Pairing With a Strand and Settling Between Side Chains: A Minibinder Against a Ribonuclease H-like Domain Protein

A strand on a protein's surface offers a binder two different things at once. Its backbone has hydrogen-bonding groups that a strand in the binder can pair with, and pairing of that kind depends little on sequence. Its side chains, and those of the helices and loops around it, decide which partners fit. Here the surroundings are mixed: aromatic rings and small apolar residues lie close to amides, positive charges and an acid. A binder must keep its strand in register while giving each neighbor a side chain it can tolerate.

The target is a Ribonuclease H-like domain protein, and the sequence shown may be one domain of it. The binder is a minibinder of 72 residues.

Target sequence: MFDWESIEVAINNSHPSSTVYVGCDSKRKSDMISYATVIIIHFEGNKGAQVFKVVETEPAYMSCKDGIRSRLMTEVYKAGEAAMKVKPMCGTRGFEVHVDINPDPAHKSHVAYNEAKGTIFGYVGQEPVFKPDAFAASCAADYDAVRRADKVAKRKELRKAKRKSRRHRNSK

Starting binder sequence: MLREILKNLSPSDQVLVYIVDKKDVDRLKDEVRDYAKKKYPNVRIRLEVEEDGEDDDGEVFFFIFVSKKKSR

A model of the two together, with the target as the first chain:
């Protein structure tokens, strides 16, 4: 369970030009699946990040019965629920919900594209960020999720410094 | 840098990550560890440092893993 009070304090402590990202990813091991939901506060001026993570583990049949679509939508619901709590805390800060879904029909994850778009819009009134830019949703249920969030944030800042650009980093 | 780290440190399960000068790492480790032990005795702190494959001079990632100790 997220510590919403600590998260709100952390967001309020960050500079208003900071950006908050919410995402969820999953990792299946045998007959169990783990969903890792992350909230990332990327501090202004490449001064670092603060990452809160919750892992929820369940039998795989509970959320995978309709194949990849059911699993992806479970990730979307978890990210959306967290995003709904977090967005009001952000003020004028950047805020993005990331989903591990590709808008290109050639990819298997596209099967959830339209539903994910509508679902996140319903939760927070904005569209999610899709692959390949959705780095917060590519963090699996292992310890690398936290380090990957930070490495993507650093590379985004390096790219801005070299090109003087404000583009979001793709998480691939 | 130390002031920013201590401002953001809290007794909540989280990870803090900062880009710091490599030369400051040992000092930051000691100061963060001492502060957390005094102010948050029920919190476990784990500190790690990683280089980022190095485009830049002498900077590293400084990780602060925060977790609650089990009571009992």
């Amino acid at each position: 369970m997220f510590d919403w009070e600590s998260i709100e304090v952390a967001i309020n402590n960050s500079h208003p030009s900071s950006t908050v990202y919410v995402g969820c990813d999953s990792k299946r091991k045998s007959d169990m699946i783990s969903y890792a939901t992350v909230i990332i506060i990327h501090f202004e001026g490449n001064k670092g990040a603060q990452v809160f993570k919750v892992v929820e583990t369940e039998p795989a049949y509970m959320s995978c019965k309709d194949g990849i679509r059911s699993r992806l939508m479970t990730e979307v619901y978890k990210a959306g629920e967290a995003a709904m709590k977090v967005k009001p805390m952000c003020g004028t800060r950047g805020f993005e919900v990331h989903v591990d879904i590709n808008p290109d029909p050639a990819h298997k994850s596209h099967v959830a594209y339209n539903e994910a778009k509508g679902t996140i819009f319903g939760y927070v009134g904005q569209e999610p960020v899709f692959k390949p830019d959705a780095f917060a949703a590519s963090c699996a249920a292992d310890y690398d999720a936290v380090r990957r969030a930070d490495k993507v944030a650093k590379r985004k800042e390096l790219r801005k410094a070299k090109r003087k650009s404000r583009r979001h980093r793709n998480s691939k | 840098m130390l002031r920013e780290i201590l401002k953001n440190l809290s007794p909540s399960d989280q990870v803090l990550v900062y880009i710091v000068d490599k030369k400051d790492v040992d000092r930051l480790k000691d100061e963060v560890r001492d502060y957390a032990k005094k102010k948050y005795p029920n919190v476990r702190i784990r500190l790690e440092v990683e280089e980022d494959g190095e485009d830049d001079d002498g900077e590293v990632f400084f990780f602060i893993f925060v977790s609650k100790k089990k009571s009992r």

Every structure and binding effect described here is a model's prediction, not an experimental finding.

In the starting design, the binder's strand 1 runs beside the target strand that spans Gly48 to Phe52. Binder Val15 and Val17 form backbone-backbone hydrogen bonds with target Val51 and Ala49. Between them, binder Leu16 packs against target Gln50, while binder Tyr18 packs against target Phe43. Binder Gln14 hydrogen-bonds to target Gln50 and lies against target Phe52. This design is the first template, and each round makes one substitution in the current template.

Round 1. Binder Asn8 sits in helix 1. What does Asn8→Phe do, trading a small polar side chain for a large aromatic one?

Result: The substitution is predicted to destabilize the complex, so the template is unchanged. In the template, the backbone of Asn8 hydrogen-bonds to target Gln50. With Phe8 the model finds no placement it can trust, so no new contacts can be read. A likely reason is that a bulky, wholly apolar ring suits this partly polar spot poorly.

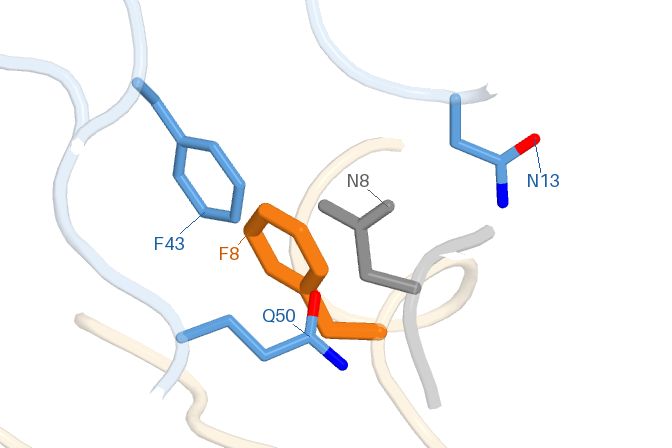
Close-up of Asn8→Phe, with the variant laid onto the earlier design's pose: old side chain gray, new one orange, and target Asn13, Phe43 and Gln50 blue. Dashes in these pictures mark polar contacts in a single prediction; the text counts only contacts that most of the models share.

Round 2. Binder Asp13 lies in the loop just before strand 1. What does Asp13→Glu do, keeping the negative charge but lengthening the side chain?

Result: The calculation rates this substitution as harmless, with predicted binding about the same, and the template stays. Both acids come only marginally near target Phe52. Binder Ile19 gains a backbone-backbone hydrogen bond with target Lys47, yet the overall prediction does not move. The likely reason is that the charge is kept and the side chain has little to touch.

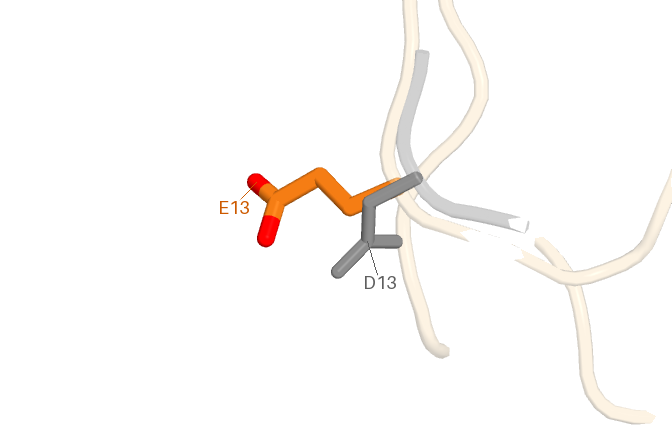
Close-up of Asp13→Glu, where no target residue is close enough to be drawn.

Round 3. Binder Val15 is in strand 1. What does Val15→Asn do, putting a polar amide where there was a branched apolar side chain?

Result: Predicted binding is weaker, and the template is kept. Val15 pairs with target Val51 through a backbone-backbone hydrogen bond. The Asn15 variant has no reliably predicted pose, so the fate of that pairing is unknown. Asparagine is generally less at home in strands than valine, which may be part of the cause.

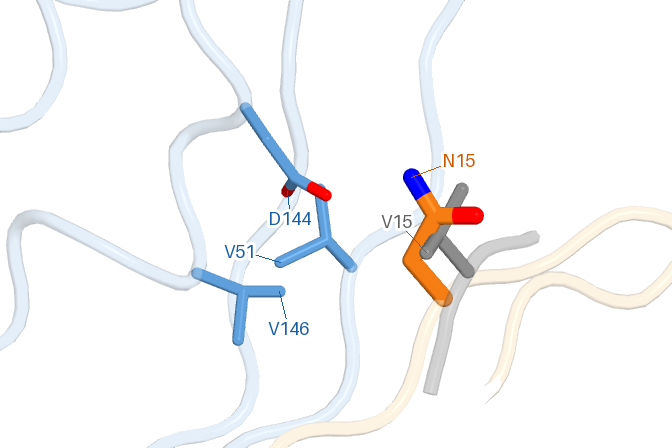
Close-up of Val15→Asn, with target Val51, Asp144 and Val146.

Round 4. Binder Val17 is two residues further along strand 1. What does Val17→Ile do, adding a single carbon to an apolar side chain?

Result: Disfavored by the calculation, this substitution is not carried forward. Val17 shares a backbone-backbone hydrogen bond with target Ala49, and the model cannot place the Ile17 variant with confidence. Since the two side chains are so alike in character, the extra size is the likeliest problem.

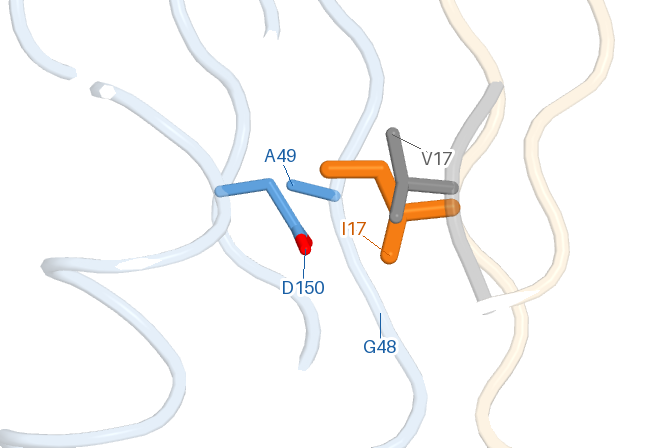
Close-up of Val17→Ile, with the variant laid onto the earlier design's pose, and target Gly48, Ala49 and Asp150.

Round 5. Binder Gln14 begins strand 1. What does Gln14→His do, exchanging a flexible amide for a ring that can still hydrogen-bond?

Result: This substitution is predicted to stabilize the complex, and His14 joins the template. The hydrogen bond to target Gln50 and the packing on target Phe52 both remain, and His14 now also packs on Gln50. Nearby, binder Val15 comes to rest on target Tyr143 and binder Leu16 on target Phe43. Histidine probably helps by joining an aromatic face to a polar group.

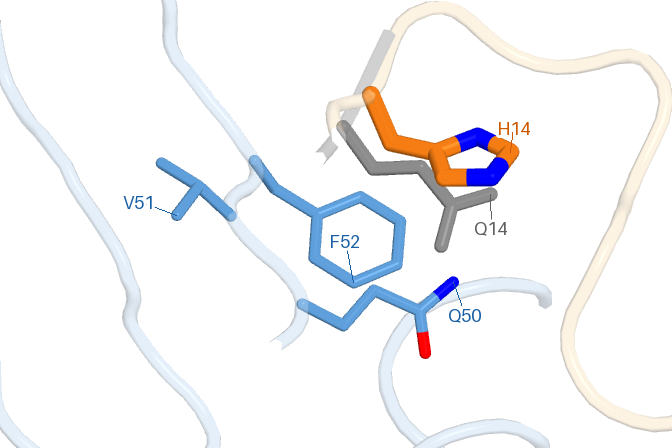
Close-up of Gln14→His, with target Gln50, Val51 and Phe52.

Round 6. Binder Val17 is tested again, now beside His14. What does Val17→Trp do, introducing the largest natural side chain?

Result: It is predicted to be harmful, and the template does not change. Val17 bonds through its backbone to target Ala49 and packs on target Val146. Trp17 keeps both contacts and adds packing on target Gly48, Ala49 and Asp150, but the whole binder shifts. More contact does not mean stronger predicted binding; the bulk may be costing fit elsewhere.

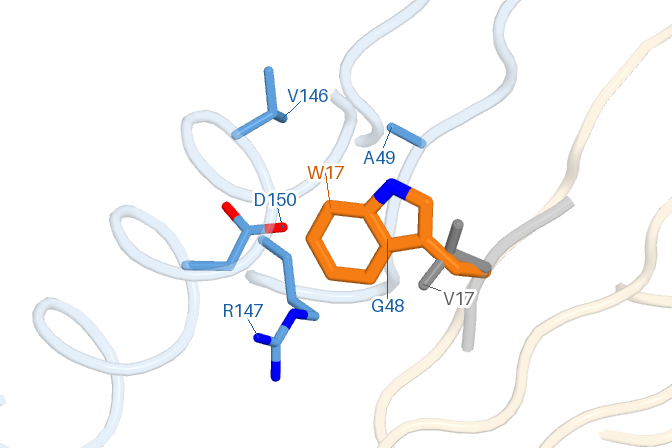
Close-up of Val17→Trp, with target Gly48, Ala49, Val146, Arg147 and Asp150.

Round 7. Binder Glu54 is in a loop. What does Glu54→Trp do, replacing an acid with a large aromatic side chain?

Result: Predicted binding is essentially unchanged, and the template stays as it is. Neither Glu54 nor Trp54 holds a lasting contact with the target. The pose does shift, and two contacts disappear: binder Val15 with target Tyr143, and binder Phe61 with target Asp150. The contacts do not show why these losses carry no net penalty.

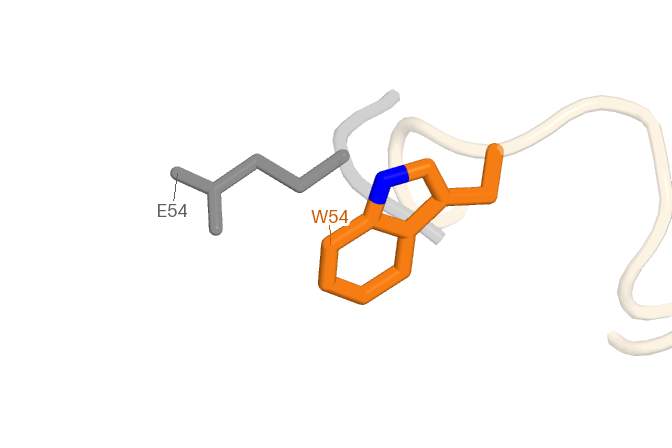
Close-up of Glu54→Trp, with the old binder laid onto the new pose; no target residue is close enough to be drawn.

Round 8. Binder Ile19 lies towards the far end of strand 1. What does Ile19→Tyr do, swapping an aliphatic side chain for an aromatic one with a hydroxyl?

Result: The calculation disfavors it, and the template is retained. Ile19 makes a backbone-backbone hydrogen bond with target Lys47, whereas Tyr19 has no steady contact with the target. Binder Phe63 also loses its packing on target Arg147. The larger ring may disturb the end of the strand pairing.

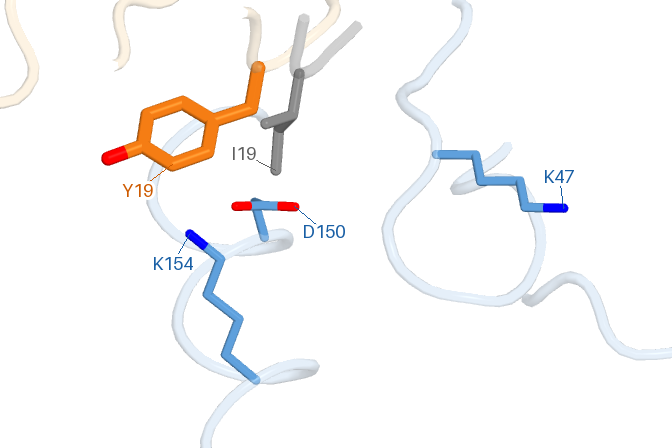
Close-up of Ile19→Tyr, with target Lys47, Asp150 and Lys154.

Round 9. Binder Leu16 sits between the two paired valines of strand 1. What does Leu16→Val do, shortening an apolar side chain?

Result: Predicted binding is far weaker, and Leu16 stays in the template. Leu16 packs on target Phe43 and Gln50; the Val16 variant has no dependable pose. Valine is smaller, so it probably fills the space beside these two residues less well.

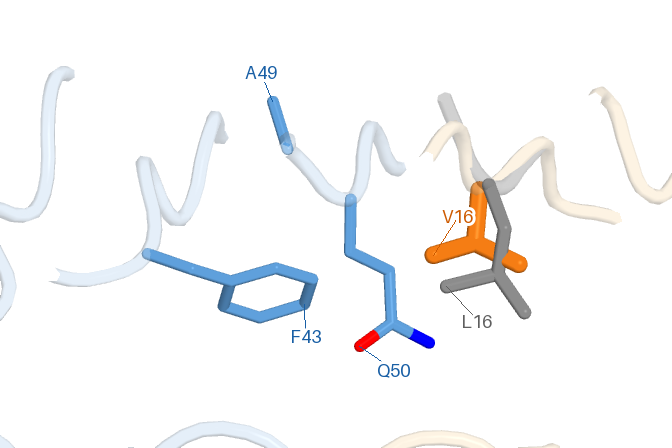
Close-up of Leu16→Val, with target Phe43, Ala49 and Gln50.

Round 10. Binder Asn8, in helix 1, is revisited. What does Asn8→His do, bringing in a ring that is also polar?

Result: The substitution is favored by the calculation, and His8 enters the template beside His14. Asn8 packs on target Phe43, and its backbone hydrogen-bonds to target Gln50. His8 keeps both contacts and adds packing on target Asn13. Elsewhere, binder Tyr18 gains target Gly48 and binder Phe63 gains target Tyr143. A ring with polar atoms plausibly suits a site shared by an aromatic residue and an amide.

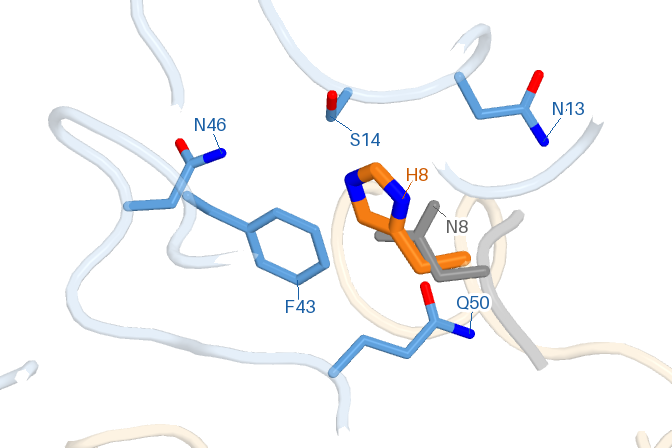
Close-up of Asn8→His, with target Asn13, Ser14, Phe43, Asn46 and Gln50.

Round 11. What does Leu16→Lys do at the middle of strand 1, keeping a long side chain but ending it in a positive charge?

Result: It is predicted to destabilize the complex strongly, and the template remains as before. The packing of Leu16 on target Phe43 and Gln50 has no confirmed replacement, because the Lys16 variant is not placed reliably. Burying a charge against an apolar ring is usually costly, and target Lys47 and Arg147 nearby are positive too.

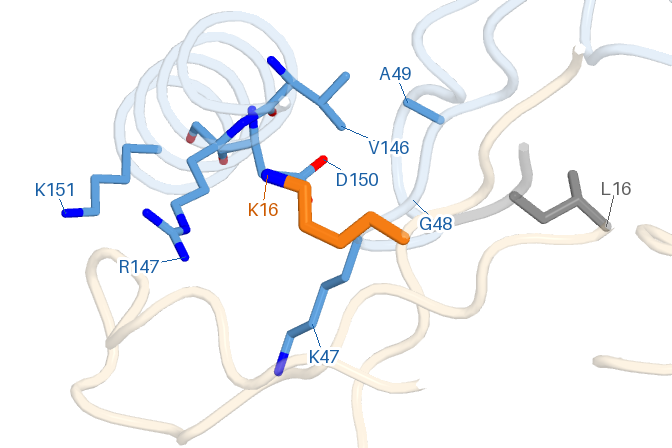
Close-up of Leu16→Lys, with the variant laid onto the earlier design's pose, and target Lys47, Gly48, Ala49, Val146, Arg147, Asp150 and Lys151.

Round 12. Val17→Ile returns, this time in a template holding His8 and His14. Does the new setting alter its effect?

Result: It is predicted to be very harmful, a larger penalty than in the starting design, and Val17 is kept. Val17 bonds to the backbone of target Ala49 and packs on target Val146. Once more the model gives no trustworthy pose for Ile17. Limited room for even one more carbon remains a reasonable inference.

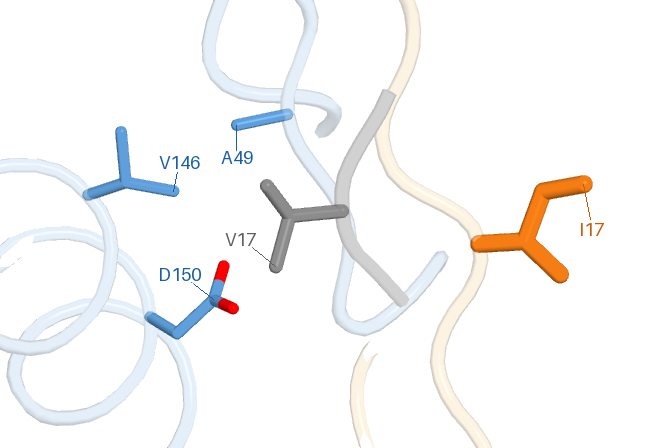
Close-up of Val17→Ile, with the variant laid onto the earlier design's pose, and target Ala49, Val146 and Asp150.

Round 13. What does Leu16→Ile do, keeping the same atoms in the side chain but moving the branch closer to the backbone?

Result: Predicted binding is much weaker, and the template is not altered. Ile16 still packs on target Gln50 but loses target Phe43. Binder Tyr18 also lets go of target Gly48, while binder Ser12 gains packing on target Asp3. With size and polarity matched, the side chain's shape is the probable cause.

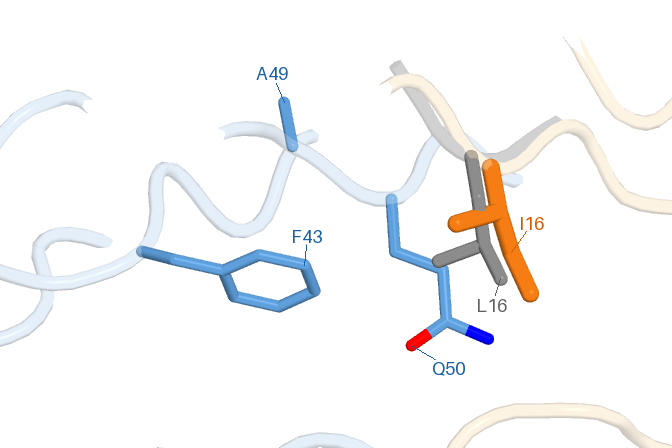
Close-up of Leu16→Ile, with target Phe43, Ala49 and Gln50.

Round 14. Binder Ser10 is in the loop between helix 1 and strand 1. What does Ser10→Leu do, turning a small polar side chain into a larger apolar one?

Result: This is predicted to be helpful, and Leu10 becomes part of the template. Ser10 only grazes target Gln50. Leu10 instead packs on target Ser6 and Ala10, in a helix. The gain probably comes from extra apolar surface placed where the old side chain did little.

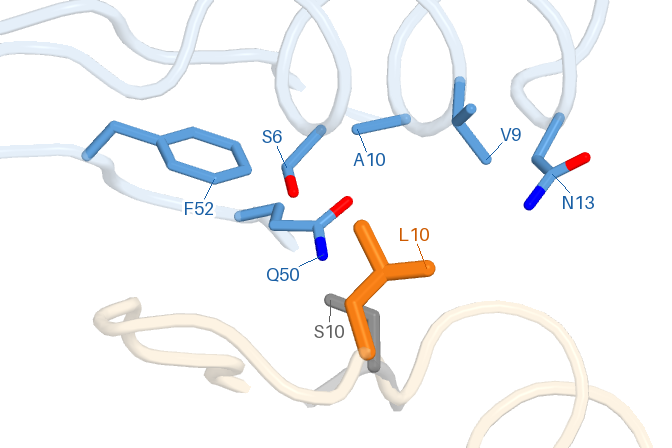
Close-up of Ser10→Leu, with target Ser6, Val9, Ala10, Asn13, Gln50 and Phe52.

Round 15. Binder Lys7 is in helix 1, next to His8. What does Lys7→His do, replacing a long, flexible, charged side chain with a shorter ring?

Result: The calculation strongly disfavors it, and Lys7 is retained. The Lys7 side chain hydrogen-bonds to the backbone of target Asn13. The model offers no confident pose for His7, so the loss of that bond cannot be confirmed, but histidine's shorter reach is a plausible reason.

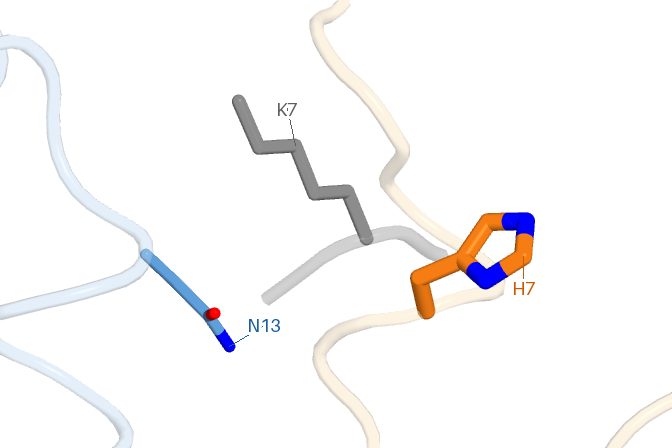
Close-up of Lys7→His, with the variant laid onto the earlier design's pose, and target Asn13.

Round 16. Binder Phe63 is in strand 3. What does Phe63→Tyr do, adding one hydroxyl to an aromatic ring?

Result: The complex is predicted to be far less stable, and the template keeps Phe63. Phe63 packs on target Tyr143. Tyr63 instead packs on target Arg147 and hydrogen-bonds to its backbone, while the pose shifts. Binder Phe61 trades target Arg147 for Lys154, binder Asp52 packs on target Lys151, and binder Asp57 forms a salt bridge with target Lys162. These gains do not explain the large penalty; losing the apolar packing on Tyr143 may contribute.

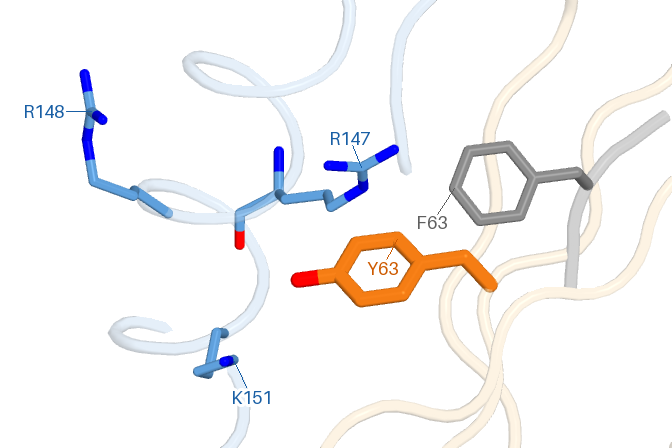
Close-up of Phe63→Tyr, with the old binder laid onto the new pose, and target Arg147, Arg148 and Lys151.

The best design overall is therefore the template from round 14, which carries Asn8→His, Ser10→Leu and Gln14→His. Its predicted binding is far stronger than the starting design's, and its interface is modelled with confidence.

Final binder sequence: MLREILKHLLPSDHVLVYIVDKKDVDRLKDEVRDYAKKKYPNVRIRLEVEEDGEDDDGEVFFFIFVSKKKSR

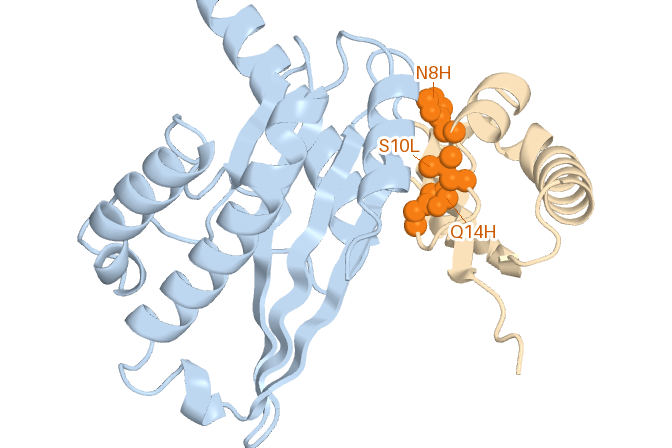
The whole final complex, with the target pale blue, the binder pale orange and the side chains that differ from the start as orange spheres.

What does this target want from a binder? The predictions favor a strand laid along target residues 48 to 52, with side chains matched closely to their neighbors. Position 16 is the most demanding: leucine packs on target Phe43 and Gln50, and valine, isoleucine and lysine are all predicted to be much worse. Position 17 favors valine, beside target Ala49 and Val146; isoleucine failed to help in two templates, and tryptophan was disfavored despite its added contacts. Position 15 favors valine over asparagine, and position 19 isoleucine over tyrosine, though each rests on a single comparison.

Around that strand, polar rings do well in two places. Histidine at position 14 meets target Gln50 and Phe52, and histidine at position 8 meets target Asn13 and Phe43. Phenylalanine at position 8 was disfavored, though it was tried in an earlier template, so the comparison with histidine is not exact. Position 10 favors an apolar side chain, such as leucine, that can cover target Ser6 and Ala10. Position 7 favors lysine, which reaches the backbone of target Asn13, and position 63 favors phenylalanine against target Tyr143. In the final model, binder Glu50 also forms a salt bridge with target Arg147, and binder Phe61 and Phe65 pack on target Arg147 and Tyr143, but no substitution tested these three.

The predictions advise against extra bulk at position 17, a changed shape or a charge at position 16, and an added hydroxyl at position 63. Positions 13 and 54, where the side chains scarcely meet the target, tolerated the one substitution each received. Two habits follow: judge a substitution by what the whole interface keeps as well as by what the new side chain touches, and retest a position when the template around it has changed.